# Tuning a helical minibinder against bacterial ribonuclease HII

The starting design was a helical minibinder of 91 residues, modelled against bacterial ribonuclease HII, an enzyme that cleaves RNA in RNA–DNA hybrids. All structures and binding outcomes here came from a structure prediction model, and none was measured.

Target sequence: MAKKLTYEEETERLSAMHEPENEARREGFKIICGTDEAGRGPLAGPVCAAAVILPEGVLIRGLNDSKKLTPKRRDELFDEITKTALAYAVAFSDEKRIDEINILNASLEAMNKAVAALKIKPDFTLVDGNITRGLEFPCRAIVKGDSKSASIAAASVLAKVSRDRYMIKAAELYPEYGFEKHKGYGTKAHCEAILKYGPCPIHRRSFLTKLLGDNEL

Starting design: DYQEELVVLFMAVYKKKKDPALKKEFTDELFSLMDTLDNEDASFEEKEAAFDRLEGMKDKLIRELGGDRDLREFIKIFRKLRREMRREARQ

Folding the sequences together gives this model.
């Protein structure tokens, strides 16, 4: 179905996205946070996590999984989320840390840091994905949570935009790789640049061991 | 994630090749597969065809590199990625 949603259909969609938060409230929790990360797959740069606490039932028009949004719309939603949220925070775990503790643990660490940095302490957190081991706060994982929970969707936008901006700045320091376009993902252009120039300081060396050889670790 | 592993192994194998035409074909088919797997609208049949095209290069790659360690690992991860795709399609 390629039809655009009507105003009323969008309102219903957005209202339904509060169901995970409403469920947590029915269980007795009062301050509900959503968290998500961006950047597990790239060959370079940090993983980024965001944590967001939204006003109960708030409708942020166009809010959706960050991957379904254009860059322009993500930037617009970033601004609206930061103005509307009761609290939000963004945290990074850089390529050196990823090499030290692996990408899964670095992502969880970034989520722990993002939630800990919130100016309002949540008493329950909805986490995108299916893994909560290593998280240091009361939480529930929601598979594909960024399409099901308003606060996780908001976190997905903040994490994605924040990481994209980081990589655009990184392109100024390392212009040979095209980070402003591919954000460090293993595209054809990125792979060709790595083969031509070798890795730069922000490349995740633990991801590149097959290319670089075990002796360089 | 098998896609990231496969891309890195692609680079390791790529730099060992001498034949520019084979390098181009290998590159084109790998990234055709990656683009297809990242396309939410791609059908199971389209994904299978992309896997088949890259699989079809196996004999050419083995002929040039033989029992190369990185090529063996590439083939292993390729097959794991294909099994993962097939498993997800059945769900």
């Amino acid at each position: 179905m390629a039809k655009k949603l009507t105003y009323e259909e969008e309102t219903e969609r957005l209202s339904a996205m509060h169901e995970p938060e409403n469920e947590a409230r029915r269980e007795g929790f009062k301050i509900i946070c959503g968290t998500d990360e961006a950047g597990r797959g790239p060959l370079a740069g940090p993983v980024c996590a965001a944590a967001v606490i939204l006003p109960e039932g708030v409708l942020i028009r166009g809010l959706n999984d960050s991957k379904k949004l254009t860059p322009k719309r993500r930037d617009e939603l970033f601004d609206e989320i930061t103005k509307t949220a009761l609290a939000y925070a963004v945290a990074f775990s850089d390529e050196k840390r990823i090499d030290e503790i692996n990408i899964l643990n670095a992502s969880l660490e970034a989520m722990n840091k993002a939630v800990a940095a919130l100016k309002i302490k949540p008493d329950f957190t909805l986490v995108d994905g299916n893994i909560t081991r290593g998280l240091e706060f009361p939480c529930r994982a929601i598979v594909k949570g960024d399409s099901k929970s308003a606060s996780i969707a908001a976190a997905s936008v903040l994490a994605k935009v924040s990481r994209d901006r980081y990589m655009i700045k990184a392109a100024e320091l390392y212009p040979e790789y095209g980070f402003e376009k591919h954000k460090g993902y293993g595209t054809k252009a990125h792979c060709e640049a790595i083969l031509k120039y070798g890795p730069c300081p922000i490349h995740r060396r633990s991801f590149l061991t097959k290319l670089l050889g075990d002796n360089e670790l | 994630d098998y896609q990231e592993e496969l891309v890195v192994l692609f680079m390791a194998v790529y730099k060992k090749k001498k034949d520019p035409a084979l390098k181009k074909e290998f590159t084109d088919e790998l990234f055709s597969l990656m683009d297809t797997l990242d396309n939410e609208d791609a059908s199971f049949e389209e994904k299978e065809a992309a896997f088949d095209r890259l699989e079809g290069m196996k004999d050419k790659l083995i002929r040039e590199l033989g029992g190369d360690r990185d090529l063996r690992e590439f083939i292993k991860i390729f097959r794991k990625l294909r099994r993962e795709m097939r498993r997800e399609a059945r769900q």

The binder's first helix supplied most of the interface. Its M11 sat among target C191, I194, L195 and L211, a hydrophobic patch flanked by binder V8, Y14 and K15. From the second helix, F31 lay against target T187, K188 and C191, while D28 formed a salt bridge with that same lysine.

Each round edited the working design, meaning the best binder so far, and was judged against it.

## Round 1: D70R

Binder D70, in helix 4, only grazed target K210. Changing it to arginine was predicted to weaken binding greatly. The model could not place the variant with confidence, so repulsion between arginine and lysine was only a possible cause. The starting design was retained.

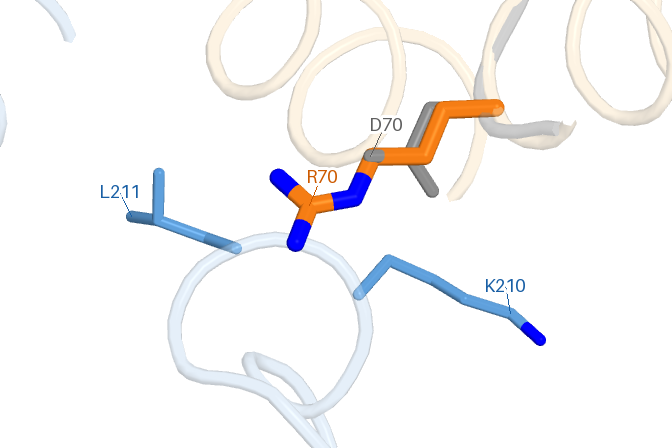
D70R overlaid on the earlier pose, with the old side chain gray, the new one orange and target K210 and L211 blue. The close-ups each come from a single predicted structure, whose polar contacts are dashed; the text follows the consensus of the predictions, so the two can differ.

## Round 2: Y14V+F31E

Binder Y14 rested on target L195, and binder F31 on target T187, K188 and C191. Computed binding went down sharply, and both edits were dropped. No reliable pose emerged. Losing two aromatic rings probably removed useful packing, although their effects could not be separated.

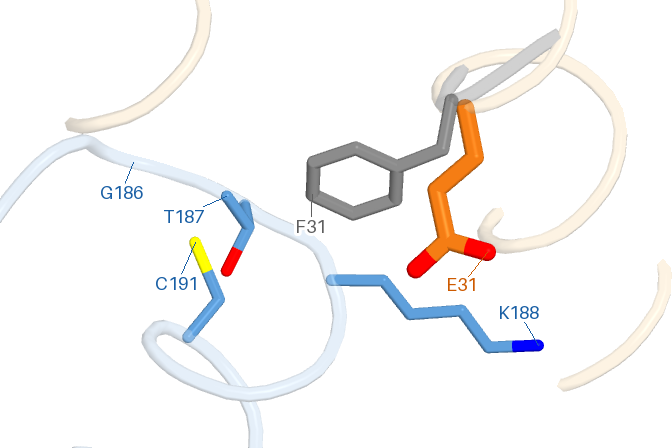
F31E overlaid on the earlier pose beside target G186, T187, K188 and C191.

## Round 3: F10Y+D70R

Binder F10, in helix 1, lightly touched target C191, as binder D70 did target K210. Together the edits were predicted to improve binding, and both entered the working design.

Y10 still only brushed target C191. R70 formed a salt bridge with target D214, lay against target K210 and hydrogen-bonded to its backbone, plausibly offsetting the closeness of two positive charges. Yet D70R alone had fared badly, so its value apparently depended on F10Y, in a way the contacts did not explain. Binder A12 also gained contact with target L211.

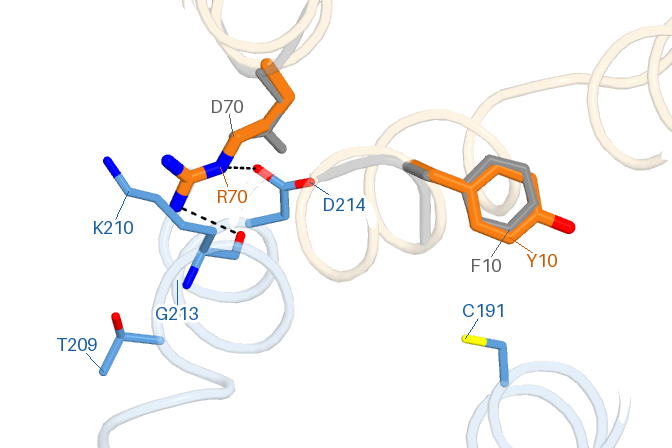
F10Y and D70R with target C191, T209, K210, G213 and D214.

## Round 4: A12G+F31Y

In helix 1, A12 now touched target L211, while binder F31 covered target T187, K188 and C191. This pair was expected to hurt binding badly and was discarded. The variant had no dependable placement. Glycine may have loosened the helix, or the added hydroxyl may have fitted poorly against the target.

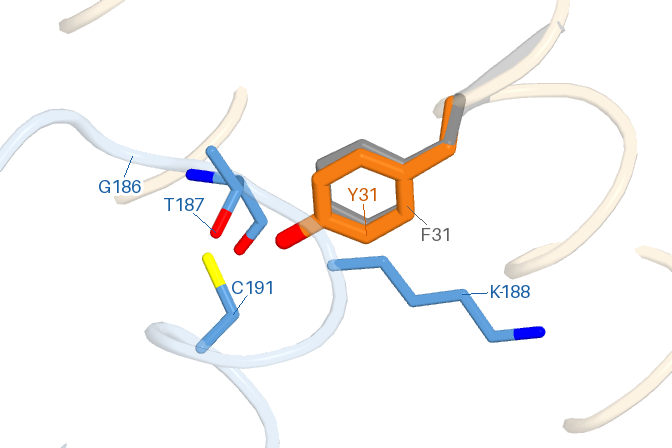
F31Y superimposed on the earlier pose near target G186, T187, K188 and C191.

## Round 5: M11V

Binder M11 reached into the patch formed by target C191, I194, L195 and L211. With valine there, the design was predicted to bind far more weakly, so methionine stayed. The pose was uncertain, but a short, branched side chain probably could not span the patch.

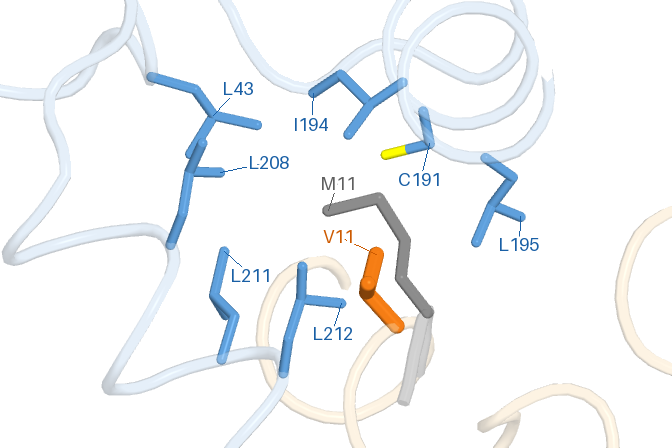
M11V among target residues including C191, I194, L195 and L211.

## Round 6: M11L+I77V

Binder M11 occupied the same patch, whereas I77, in helix 4, had no consistent target contact. Computed binding fell steeply, and neither edit was kept.

L11 held on to target C191 and L195 but lost I194 and L211. Elsewhere, binder V8 and L9 left target K210, while binder K15 and R70 found new hydrogen bonds to the target backbone. Leucine probably lacked methionine's flexible reach, though I77V may have contributed.

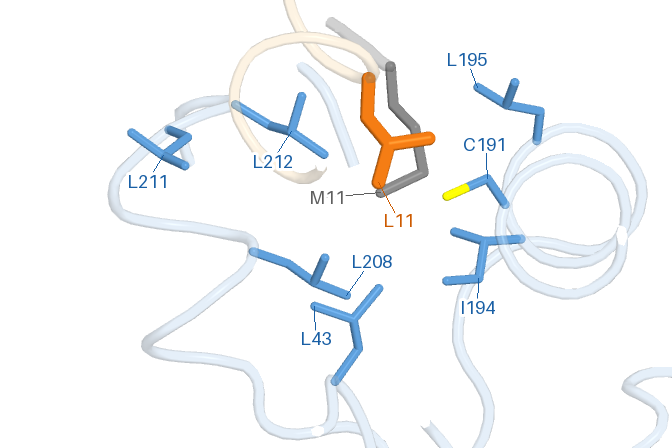
M11L facing target residues including C191, I194, L195 and L211.

## Round 7: E4R+E40Q

Binder E4, early in helix 1, lay against target G41, and binder E40, in a loop, made no lasting contact. The edits were predicted to strengthen binding and were carried forward.

R4 settled against target L43 and F207, while Q40 just reached target K67. Arginine's long side chain can cover nonpolar surfaces, which may explain the gain. The pair also removed two negative charges, however, and neither edit was tested alone.

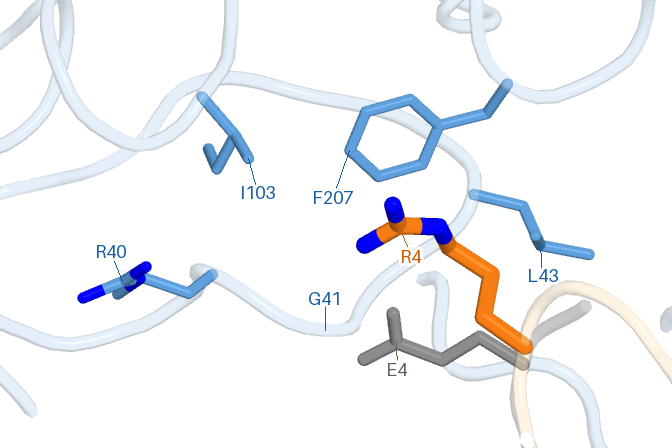
E4R with target R40, G41, L43, I103 and F207.

## Round 8: V8Y+T27S

Binder V8 nestled against target L208, K210 and L211, and binder T27, in helix 2, met target K188. The combination was predicted to impair binding severely and was set aside. No trustworthy pose remained. Tyrosine may have been too bulky for valine's space, and serine lacked threonine's methyl group.

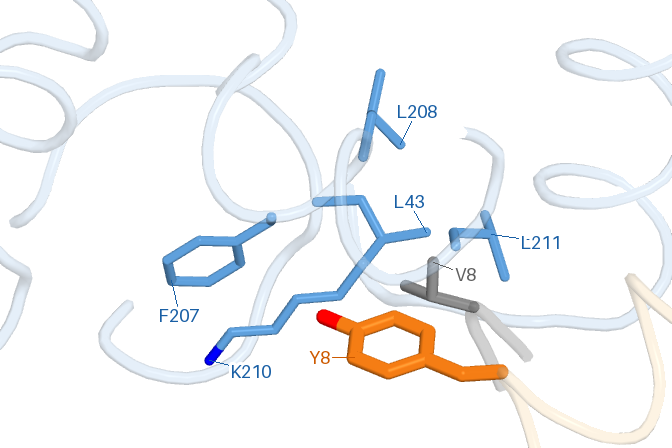
V8Y beside target L43, F207, L208, K210 and L211.

## Round 9: E73Q

From helix 4, E73 made a salt bridge with target K210. Computed binding stayed about level with glutamine, and the working design kept E73. Q73 only skimmed the lysine, suggesting that the bridge added little, as is common for charge pairs exposed to water.

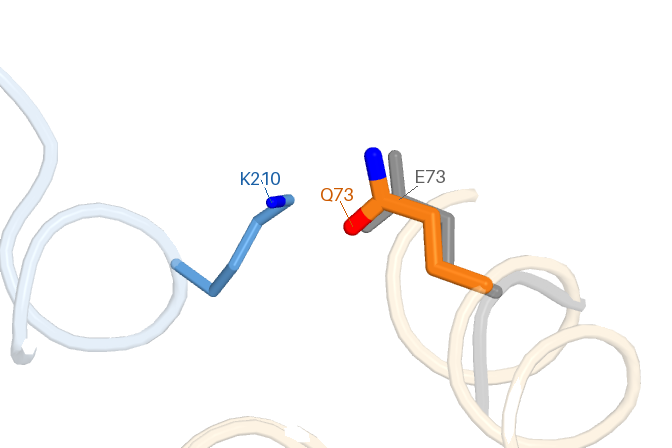
E73Q next to target K210.

## Round 10: A12I+F31D

Binder A12 bordered target L211, and the ring of binder F31 lay across target T187, K188 and C191. Much weaker binding was predicted, so the edits were dropped. The model found no convincing pose. Isoleucine may have crowded the interface, or the small, charged aspartate may have failed to replace the ring's packing.

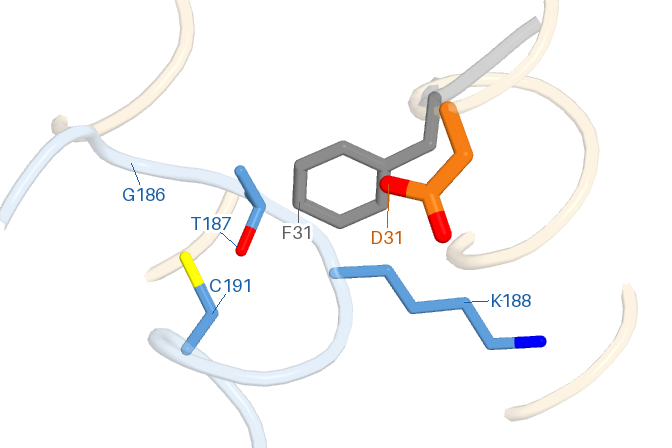
F31D overlaid on the earlier pose with target G186, T187, K188 and C191.

## Round 11: K17L

Binder K17 sat in the loop after helix 1, without a stable target contact. The leucine variant was predicted to bind more tightly and became the working design.

L17 also stayed off the target, although binder E73 gained packing against target K210. An indirect effect on the loop or the helices was possible, but the contacts gave no clear explanation.

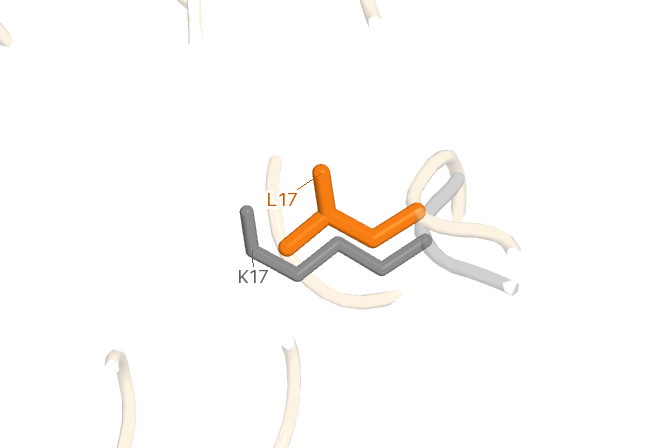
K17L, with no target residue near enough to be drawn.

## Round 12: Y14W+T27Y

Binder Y14 leaned on target L195, and binder T27 on target K188. Enlarging both was expected to hurt binding greatly, and the working design stood. The variant could not be placed reliably. Either larger ring might have kept its helix from lying close to the target.

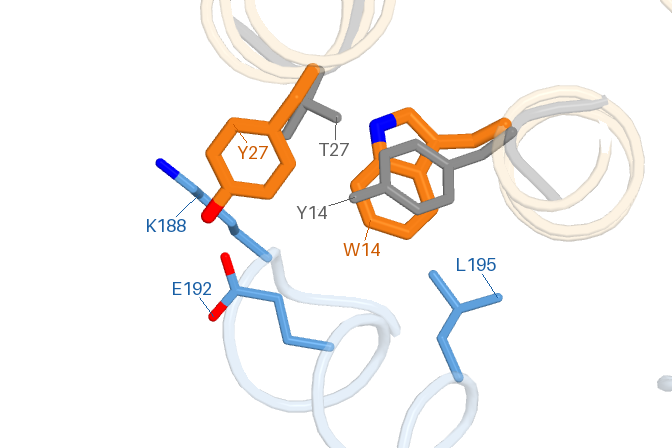
Y14W and T27Y superimposed on the earlier pose near target K188, E192 and L195.

## Round 13: F31S+R69N

Binder F31 contacted target T187, K188 and C191, while binder R69, in helix 4, brushed target D214. Computed binding dropped a long way, and both edits were rejected. With no credible pose, the cause was uncertain, though losing the ring seemed likelier to matter than losing a glancing contact.

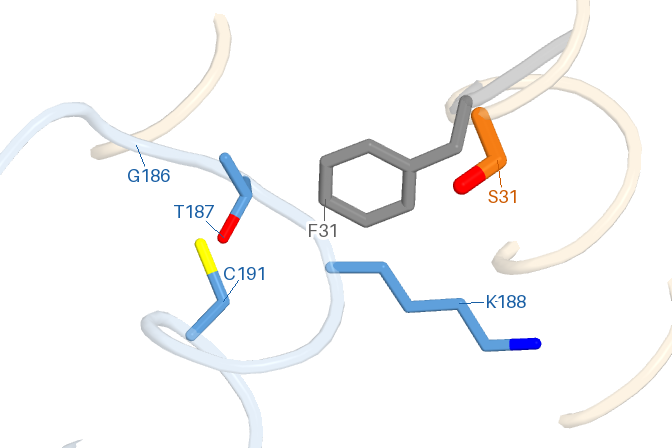
F31S laid over the earlier pose beside target G186, T187, K188 and C191.

## Round 14: A12E+F31V

Binder A12 now only grazed target K210 and L211, and binder F31 still covered target T187, K188 and C191. These edits were predicted to weaken binding drastically and were not kept. The placement was again unreliable. Valine may have been too small despite being hydrophobic, or glutamate may have been unwelcome beside a leucine.

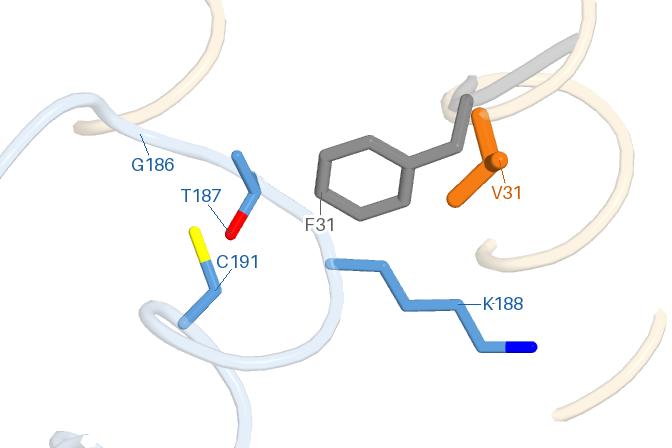
F31V overlaid on the earlier pose near target G186, T187, K188 and C191.

## Round 15: L9V

In helix 1, L9 lay along target K210. Valine was expected to make little difference to binding, and leucine remained. V9 preserved the contact, suggesting that a smaller hydrophobic group sufficed. Meanwhile, target L211 gained packing from binder A12 and lost it from binder K15.

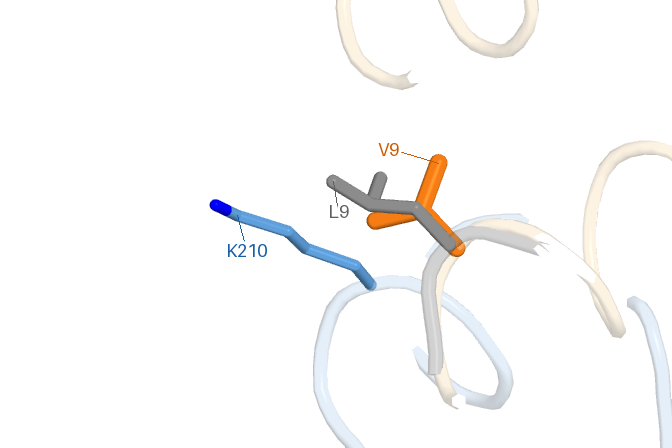
L9V alongside target K210.

## Round 16: K16Y

Binder K16, at the end of helix 1, had no regular partner on the target. Predicted binding was essentially unchanged, so the edit was not adopted. Y16 found no partner either. Binder R70 lost its packing and backbone hydrogen bond with target K210, suggesting that these were dispensable.

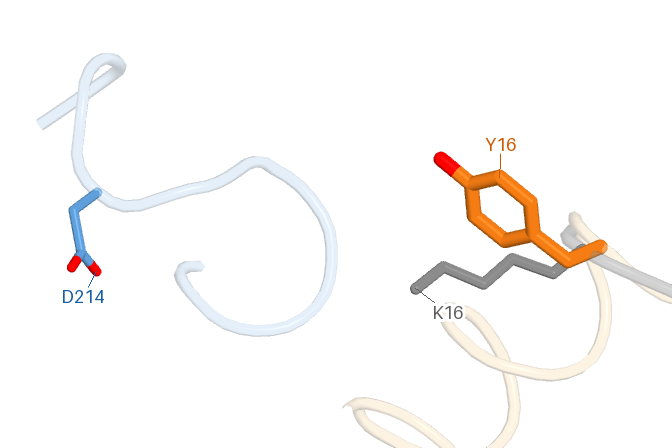
K16Y with target D214.

## The best design

The best design came from round 11 and carried E4R+F10Y+K17L+E40Q+D70R. It was predicted to bind far more tightly than the start, with a confidently modelled interface.

Final design: DYQRELVVLYMAVYKKLKDPALKKEFTDELFSLMDTLDNQDASFEEKEAAFDRLEGMKDKLIRELGGDRRLREFIKIFRKLRREMRREARQ

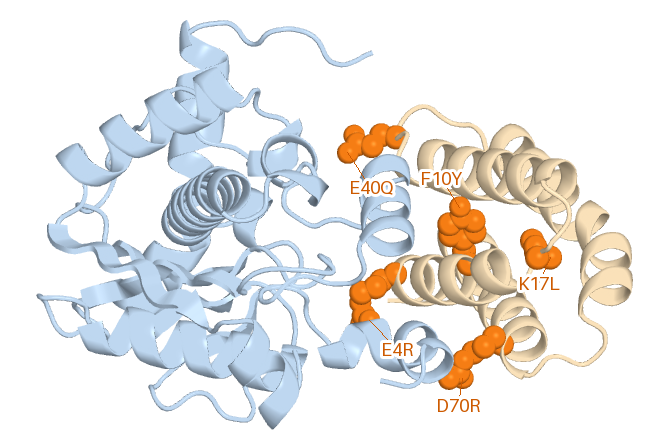
The final complex, with the target pale blue, the binder pale orange and side chains that differ from the start as orange spheres.

## What this target wants from a binder

The predictions favored a long, flexible hydrophobic residue, methionine, at binder position 11, spanning target C191, I194, L195 and L211. They also favored phenylalanine at position 31, against target T187, K188 and C191. Around these sat the binder's compact V8, A12 and T27 and aromatic Y14. These four and F31 were only edited in pairs, so their individual requirements remained inferences.

At the edges, the favored design placed binder R4 on target L43 and F207, and binder R70 beside target D214. These arginines came with E40Q and F10Y, respectively. Binder D28 kept its salt bridge to target K188 but was never varied. Leucine was preferred in the binder's loop at position 17, while positions 9, 16 and 73 tolerated the edits tried.

The predictions argued against branched replacements for M11, against D70R without F10Y, and against combinations that replaced F31 or put larger rings at binder positions 8, 14 and 27.